The target is a tyrosine specific protein phosphatases domain-containing protein from unclassified Euryarchaeota.

Target sequence: MDEIYTIEDGRVGGRPGPTRLPWDLAVLKAEGFSVIVSFECDRLDPGEIRAAGIEHKMICVDDFTAPTIDQLFEFNEFVDRKIKEGKNVLTHCYAGRGRTGTFLASRLIWRGKPVEDAMKEVRAKILATQGTLAGAIEPVQLAALHHFARALTSRN

Starting minibinder sequence: MTAEEFKEKAEKLLKEAEETGELEVQIEVKKLLYKYLRNDLNVDLYPEIIKISAAAIAKIENGEDPAEQALVVQKKVYEFALEKIEQ

Computed backbone of the complex, before any changes:
């Protein structure tokens, strides 16, 4: 029903956006998600998210494009802070596979996983929950993940 | 946007992406191609993207450069767009 896949022991999740698959924000909150990060921002009502008592962050990325390196850093630093606060983070785009999959793979990379392994893990979870890999982590998005991994190594 | 305007802009951006090797330019190419196909030609992109993407991902997993393979994908999507314009 809600097509949620998770990483990090259920603390960070991905799903389709509400236009693609309607959500029940009270149910999502009861499932433990107190933070939503939106990568699809045009087809969204941020007011309903906040009215449900869920913290909302937008990092808007056009469909089928790759996030910038700065957006990948911003996302991972934000998630680090929320996990440290004891909060679980749910993410989405439109379909929940391309943009969302890219950011969740970046989370695994941020935590030390090689790019290939991170991509394989996220794609396997997408397949298990949604039954398809259509649009899941496009080549330009995978190239951005490799660039991110190099930037992360070079940061120190 | 007209087909001629699209072709002129796409070819200019693809040439720039190839000459510079910059991922940011490839992202602009992808935005142009997918927006035109979806909005101006009303073409379902997912079946074609799956085929093209799988080949590129396999090459990246075998050690080929991700930015080079992303450019190959954009060129193939552009060729697909040209075929659709001619239909």
């Amino acid at each position: 029903m809600d097509e949620i896949y998770t990483i990090e022991d259920g603390r960070v999740g991905g799903r389709p956006g509400p236009t693609r698959l309607p959500w029940d924000l009270a149910v999502l909150k009861a499932e433990g998600f107190s933070v939503i990060v939106s990568f699809e921002c045009d087809r969204l009502d941020p007011g309903e998210i906040r009215a449900a008592g869920i913290e909302h962050k937008m990092i808007c990325v056009d469909d089928f494009t790759a996030p910038t390196i700065d957006q990948l850093f911003e996302f991972n630093e934000f998630v680090d802070r929320k996990i440290k606060e004891g909060k679980n983070v749910l993410t989405h785009c439109y379909a929940g596979r391309g943009r969302t999959g890219t950011f969740l793979a970046s989370r695994l990379i941020w935590r030390g996983k090689p790019v290939e392994d991170a991509m394989k893990e996220v794609r396997a979870k997408i397949l298990a929950t949604q039954g398809t890999l259509a649009g899941a982590i496009e080549p330009v998005q995978l190239a951005a993940l490799h660039h991110f991994a190099r930037a992360l190594t070079s940061r120190n | 946007m007209t087909a001629e305007e699209f072709k002129e802009k796409a070819e200019k951006l693809l040439k720039e992406a190839e000459e510079t090797g910059e991922l940011e330019v490839q992202i602009e190419v992808k935005k142009l191609l997918y927006k035109y196909l979806r909005n101006d030609l009303n073409v379902d992109l997912y079946p074609e993207i799956i085929k093209i993407s799988a080949a590129a991902i396999a090459k990246i997993e075998n050690g080929e450069d991700p930015a080079e393979q992303a450019l190959v994908v954009q060129k193939k999507v552009y060729e697909f767009a040209l075929e659709k314009i001619e239909q």

All structures and binding effects described here are computed, and none has been measured.

## Mutant 1

What does P66A/A70S, in binder helix 4, do to the starting design?

Prediction: It is expected to be an equally strong binder. Alanine keeps proline's contact with target A143 and trades H146 for L142, while serine lies against target P139 and V140 as alanine did. The starting design remains the reference, the best so far, from which each mutant is made.

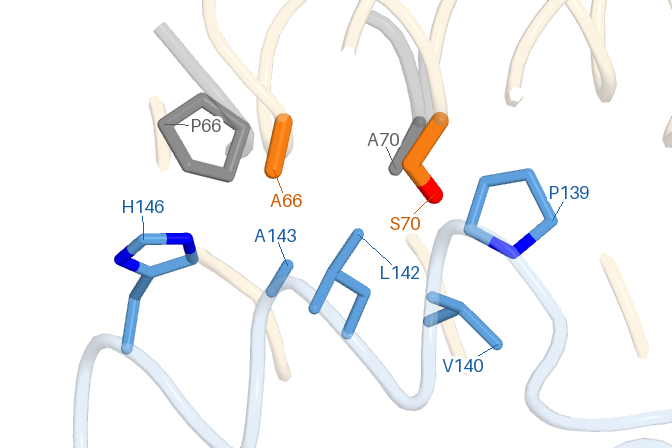
P66A/A70S near target P139, V140, L142, A143 and H146, with old side chains gray, new ones orange and target residues blue. Dashes in these pictures mark polar contacts in a single prediction; some don't hold up in repeat predictions, and the text doesn't count them.

## Mutant 2

What if the pair is P66→A/A70→V?

Prediction: Expected binding is again unchanged, and the reference stays. Valine still meets target P139 and V140, so a little extra bulk seems tolerable. Binder A66 touches only target A143, binder Y46 and I49 leave target F64, and binder S53 loses its hydrogen bond to target E138.

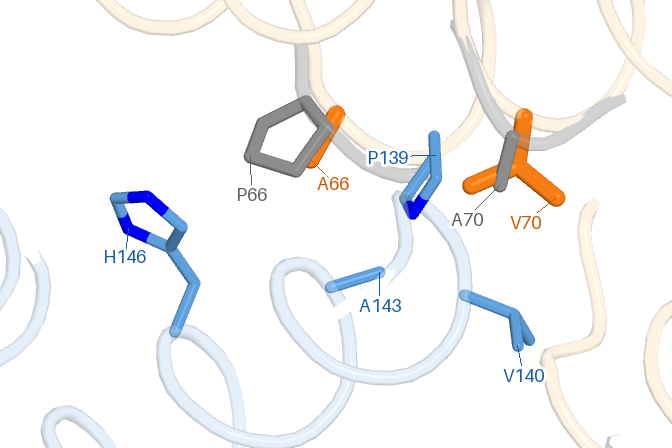
P66→A/A70→V beside target P139, V140, A143 and H146.

## Mutant 3

How does K30→L/A70→L fare?

Prediction: A weaker binder is expected, with no reliable placement on the target. In the reference, K30 of helix 2 forms a salt bridge with target E138 and a hydrogen bond to the backbone of target F64. Leucine can make neither, and at position 70 it may crowd target P139 and V140. Either mutation could be responsible.

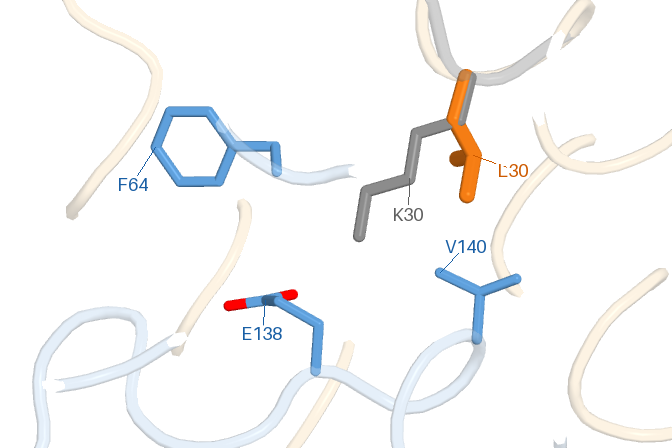
K30→L laid onto the reference pose, with target F64, E138 and V140.

## Mutant 4

What follows from S53→R in helix 3?

Prediction: The mutant is expected to be a weaker binder. Serine hydrogen-bonds to target E138 and rests against P139. Arginine could in principle pair with the glutamate, but it may be too long for this spot. The mutant's pose is too uncertain to tell.

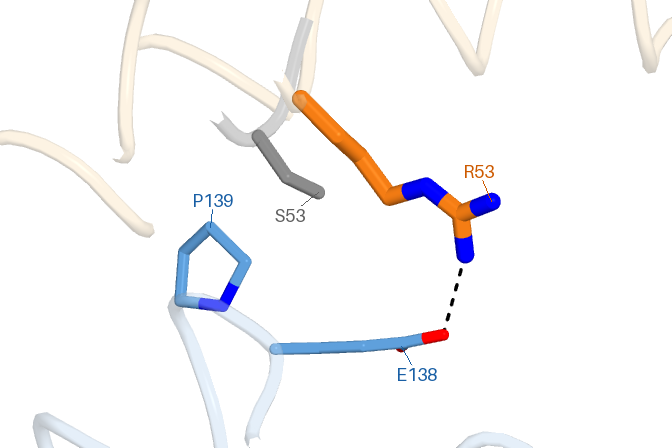
S53→R next to target E138 and P139.

## Mutant 5

What is the effect of Y34→D/A67→P?

Prediction: This should be a weaker binder, and its docking is unresolved. Binder Y34 lies against target F64, while binder A67 only grazes target A143. Aspartate might be repelled by target D63, and proline might disturb helix 4, but the two effects cannot be separated.

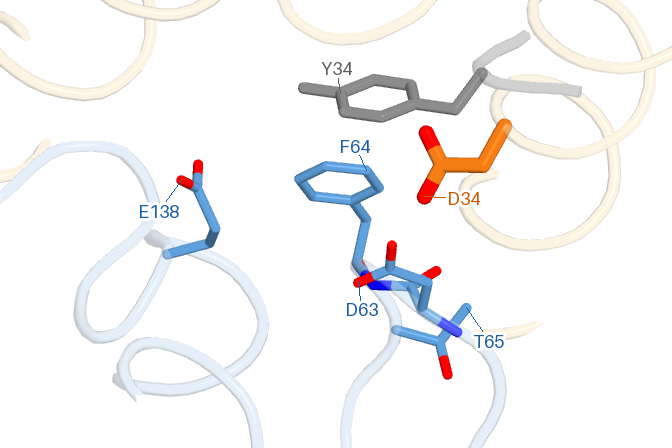
Y34→D with target D63, F64, T65 and E138.

## Mutant 6

How does R38→H/P66→Y compare?

Prediction: It is expected to be a weaker binder than the reference. Histidine, shorter and mostly neutral, is unlikely to keep arginine's salt bridge with target D63. Tyrosine puts a large ring where proline meets target A143 and H146. Without a trustworthy pose, both explanations are tentative.

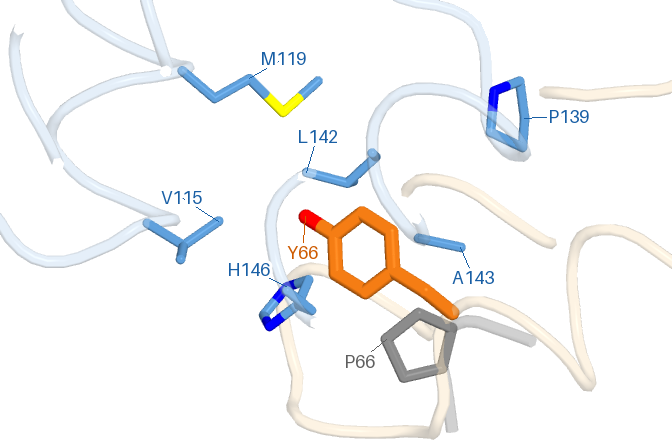
P66→Y superimposed on the reference pose, near target L142, A143 and H146.

## Mutant 7

What happens with L23→W in helix 2?

Prediction: Tryptophan is expected to make a weaker binder. Leucine fits against A143 and A144 on a target helix, where an indole ring plausibly lacks room. No dependable arrangement of the complex emerges.

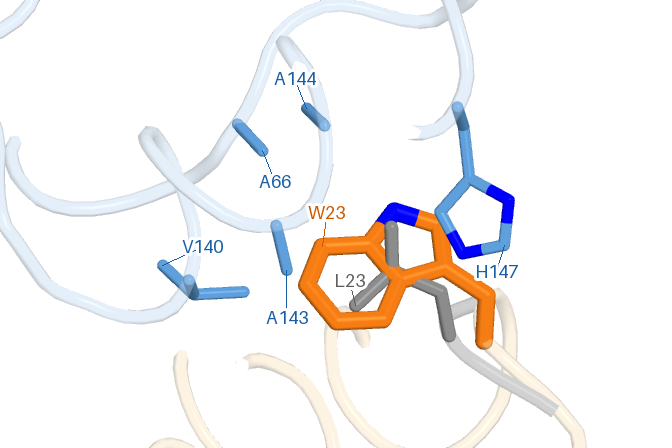
L23→W among target V140, A143, A144 and H147.

## Mutant 8

And R38→F/Y46→I?

Prediction: The expected result is a weaker binder, with its position on the target unsettled. Phenylalanine removes the charge that pairs with target D63, and isoleucine removes the helix 3 ring that touches target F64. Either loss may matter.

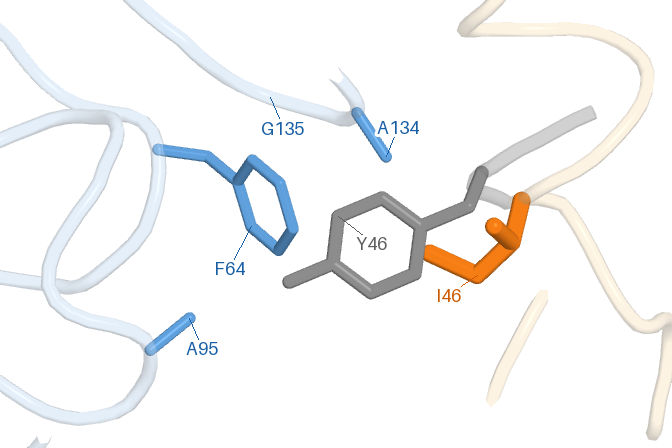
Y46→I near target F64, A95, A134 and G135.

## Mutant 9

What does K31→T do in helix 2?

Prediction: A binder of similar strength is expected, so the reference stands. Lysine lies along target D62 and T65, which threonine hardly reaches. Binder S53, A56 and V73 also lose their packing against target P139. The contacts do not explain why this costs so little.

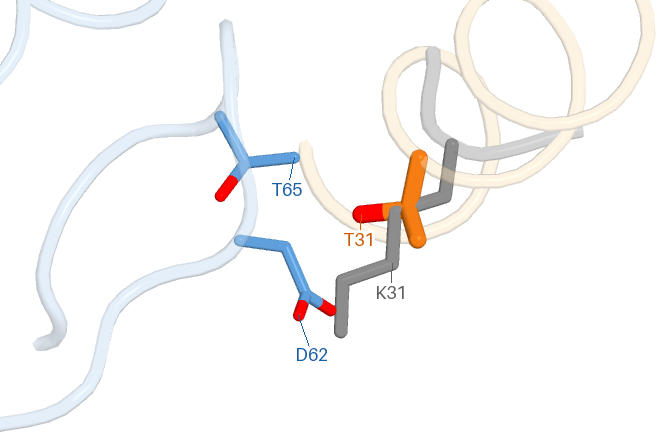
K31→T beside target D62 and T65.

## Mutant 10

How does P66→G behave on its own?

Prediction: It is expected to be a weaker binder, and it cannot be placed with confidence. Glycine has no side chain to replace proline against target A143 and H146, and its flexibility may loosen helix 4. Alanine, tolerated in mutants 1 and 2, at least offers a methyl group.

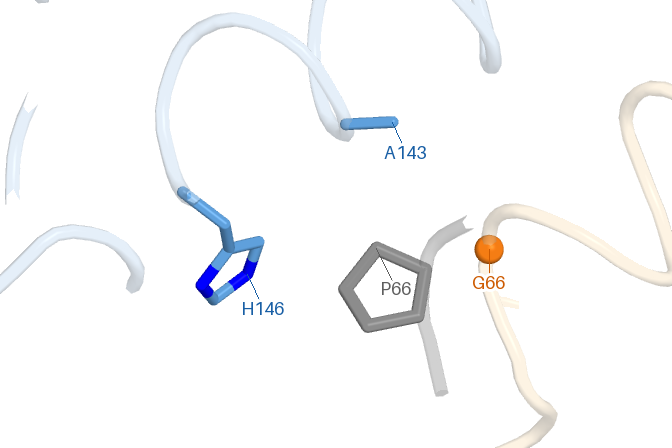
P66→G facing target A143 and H146.

## Mutant 11

What comes of Y34→S/P66→A?

Prediction: This mutant is expected to be a stronger binder and becomes the reference. Serine still touches target F64, and alanine keeps target A143 but leaves H146. Binder K30 loses its hydrogen bond to the target F64 backbone, and binder I49 loses contact with the same residue, so the contacts do not account for the gain. Earlier pairs containing P66→A changed little, which points toward Y34→S without isolating it.

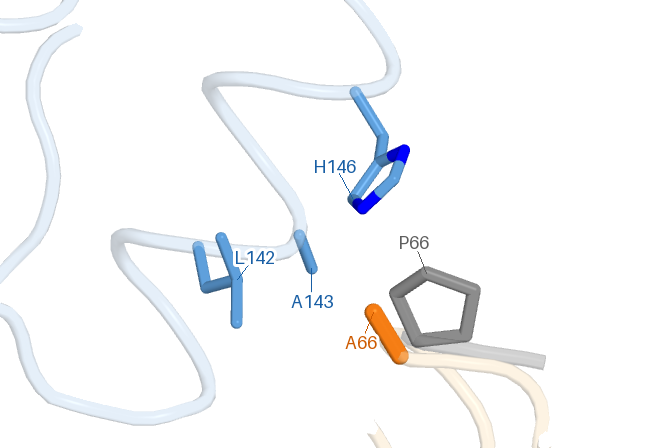
P66→A with target L142, A143 and H146.

## Mutant 12

How does K30→I affect this reference?

Prediction: A much stronger binder is expected, and the mutation is carried forward. By now the lysine only packs against target F64 and V140, without its original polar bonds. Isoleucine keeps both contacts and adds target T65, while binder I49 regains target F64. One likely benefit is removing an unpaired charge from a largely nonpolar patch.

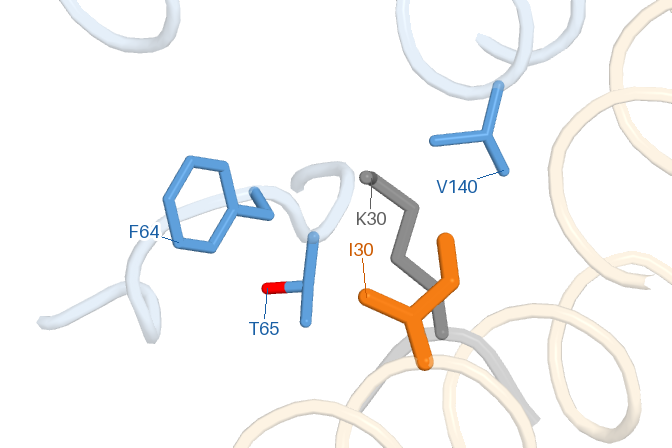
K30→I among target F64, T65 and V140.

## Mutant 13

What about I50→F/A70→F?

Prediction: The pair is expected to give a far weaker binder, with no credible bound pose. Binder I50 touches target A134, and binder A70 sits against target P139 and V140. Crowding at position 70 would fit mutant 3 as well, though phenylalanine at position 50 could also be at fault.

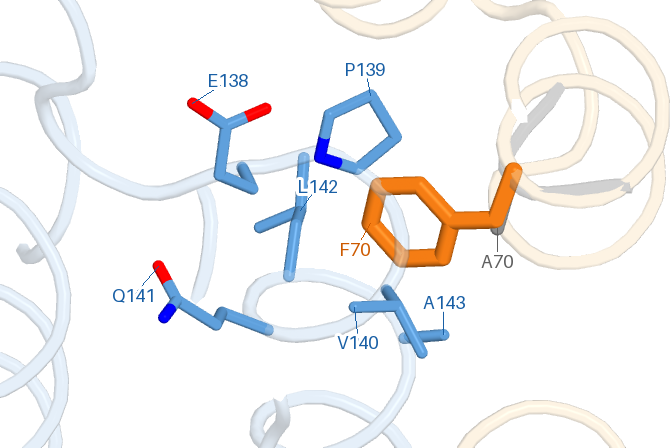
A70→F overlaid on the reference pose, near target P139, V140 and A143.

## Mutant 14

Where does A66→W/Q69→I, in helix 4, lead?

Prediction: It is expected to be a much weaker binder. Tryptophan leaves target L142, reaches H146 and H147, and hydrogen-bonds to H146. Binder position 69 goes from brushing target P139 to having no steady partner. Binder L45, I60 and A70 lose target F64, P139 and V140 respectively, suggesting that the new contacts come at the expense of the wider fit.

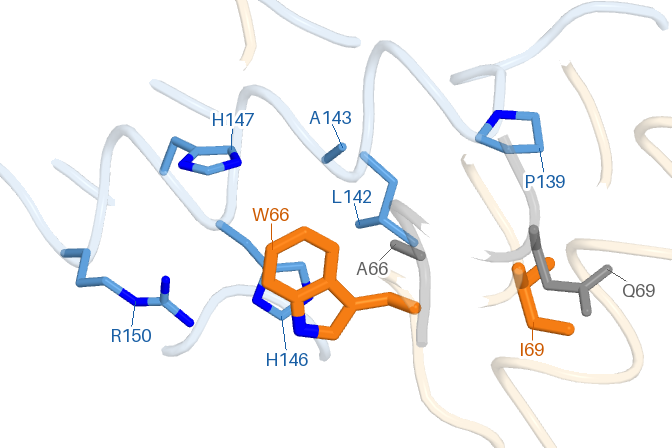
A66→W/Q69→I beside target P139, L142, A143, H146 and H147.

## Mutant 15

What does L23→M/K31→L change?

Prediction: A weaker binder is the expectation. Methionine touches target A143 in place of A144 and H147, while the new leucine keeps lysine's contacts with target D62 and T65. Binder I30 loses target V140. Shifted packing or the loss of positive charge near target D62 could be the cause.

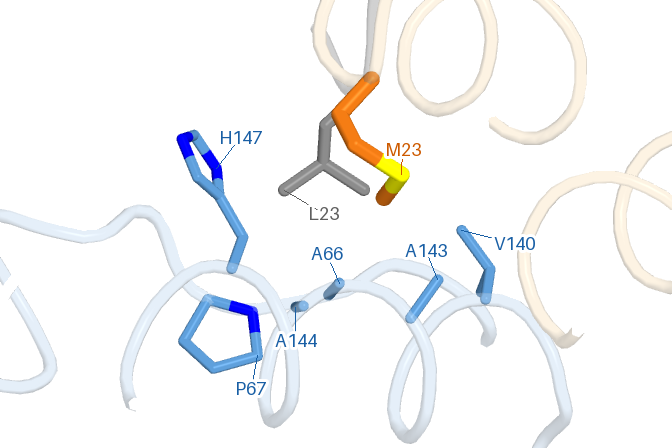
L23→M near target V140, A143, A144 and H147.

## Mutant 16

How does I30→S/A70→S turn out?

Prediction: It is expected to be a stronger binder and takes over as the reference. Binder S30 keeps only target T65, giving up F64 and V140, while binder S70 retains target P139 and V140. Binder S34 gains a hydrogen bond to the target D63 backbone, and binder R38 gains a salt bridge with target D42 and contact with R43. A smaller residue 30 may let helix 2 settle against these loops, although neither mutation is tested alone.

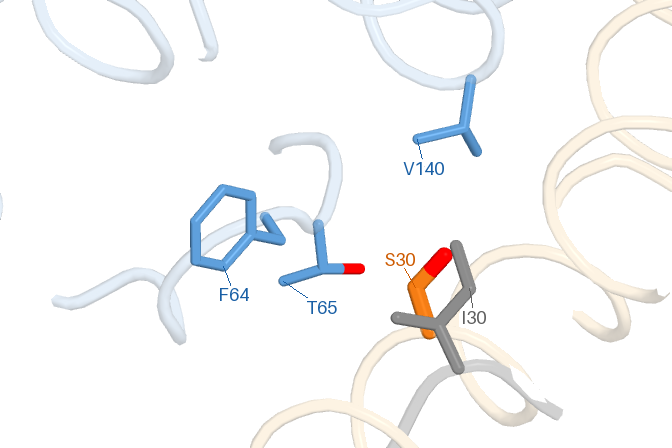
I30→S with target F64, T65 and V140.

## Mutant 17

What results from I27→V/I60→F?

Prediction: A far weaker binder is expected. Binder I27 rests on target A66, which the shorter valine only skims. In helix 3, phenylalanine keeps target L142 but leaves P139 for E116 and M119. The new contacts apparently do not make up for the lost ones, though each mutation's share is unknown.

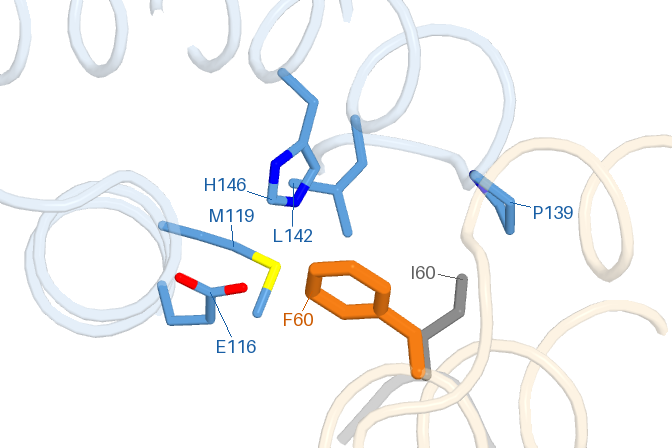
I60→F among target E116, M119, P139 and L142.

## Mutant 18

What does L45→P do in the loop before helix 3?

Prediction: The mutant is expected to be a weaker binder and is not kept. Leucine packs against target F64, whereas proline scarcely touches it. Binder Y46 gains hydrogen bonds to target R97 and the A134 backbone, but binder S34 loses target D63 and F64, and binder R38 loses its salt bridge with target D42. A stiffer loop may shift the neighboring helices.

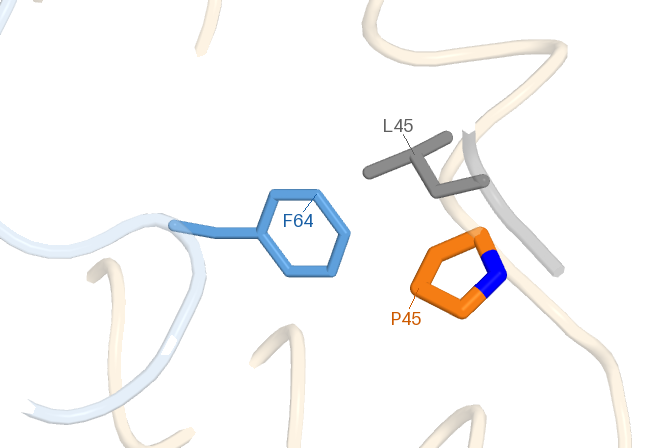
L45→P next to target F64.

## The resulting design

Mutant 16 is the best overall. It carries K30→S/Y34→S/P66→A/A70→S and is expected to be a much stronger binder than the starting design, with a confidently modelled interface.

Final sequence: MTAEEFKEKAEKLLKEAEETGELEVQIEVSKLLSKYLRNDLNVDLYPEIIKISAAAIAKIENGEDAAEQSLVVQKKVYEFALEKIEQ

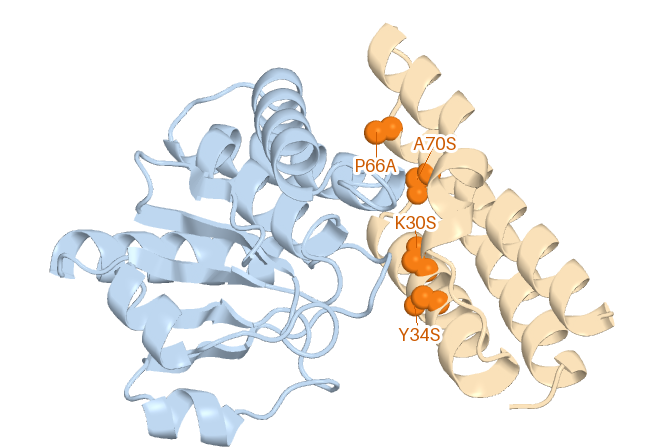
The final complex, with the target pale blue, the binder pale orange and side chains that differ from the start as orange spheres.

## What does this target want from a binder?

The predictions favor nonpolar cover over two patches. Target F64 is surrounded by binder L45, Y46 and I49. Target P139 and its helix are met by binder L23, I57, I60, A66 and V73, where aliphatic side chains of modest size fit. Binder I27 and I50 add packing on target A66 and A134.

Polar side chains serve the acidic loops. Binder S53 hydrogen-bonds to target E138, binder S34 and Y46 hydrogen-bond to target D63, and binder K35 and R38 form salt bridges with target D62 and D42 respectively.

The favored combination keeps binder positions 30, 34, 66 and 70 small and uncharged, though isoleucine also improves on lysine at 30. Single mutations argue against tryptophan at 23, proline at 45, arginine at 53 and glycine at 66. With less certainty, paired mutations argue against aromatic rings at 60 or 66, anything larger than valine at 70, and giving up R38.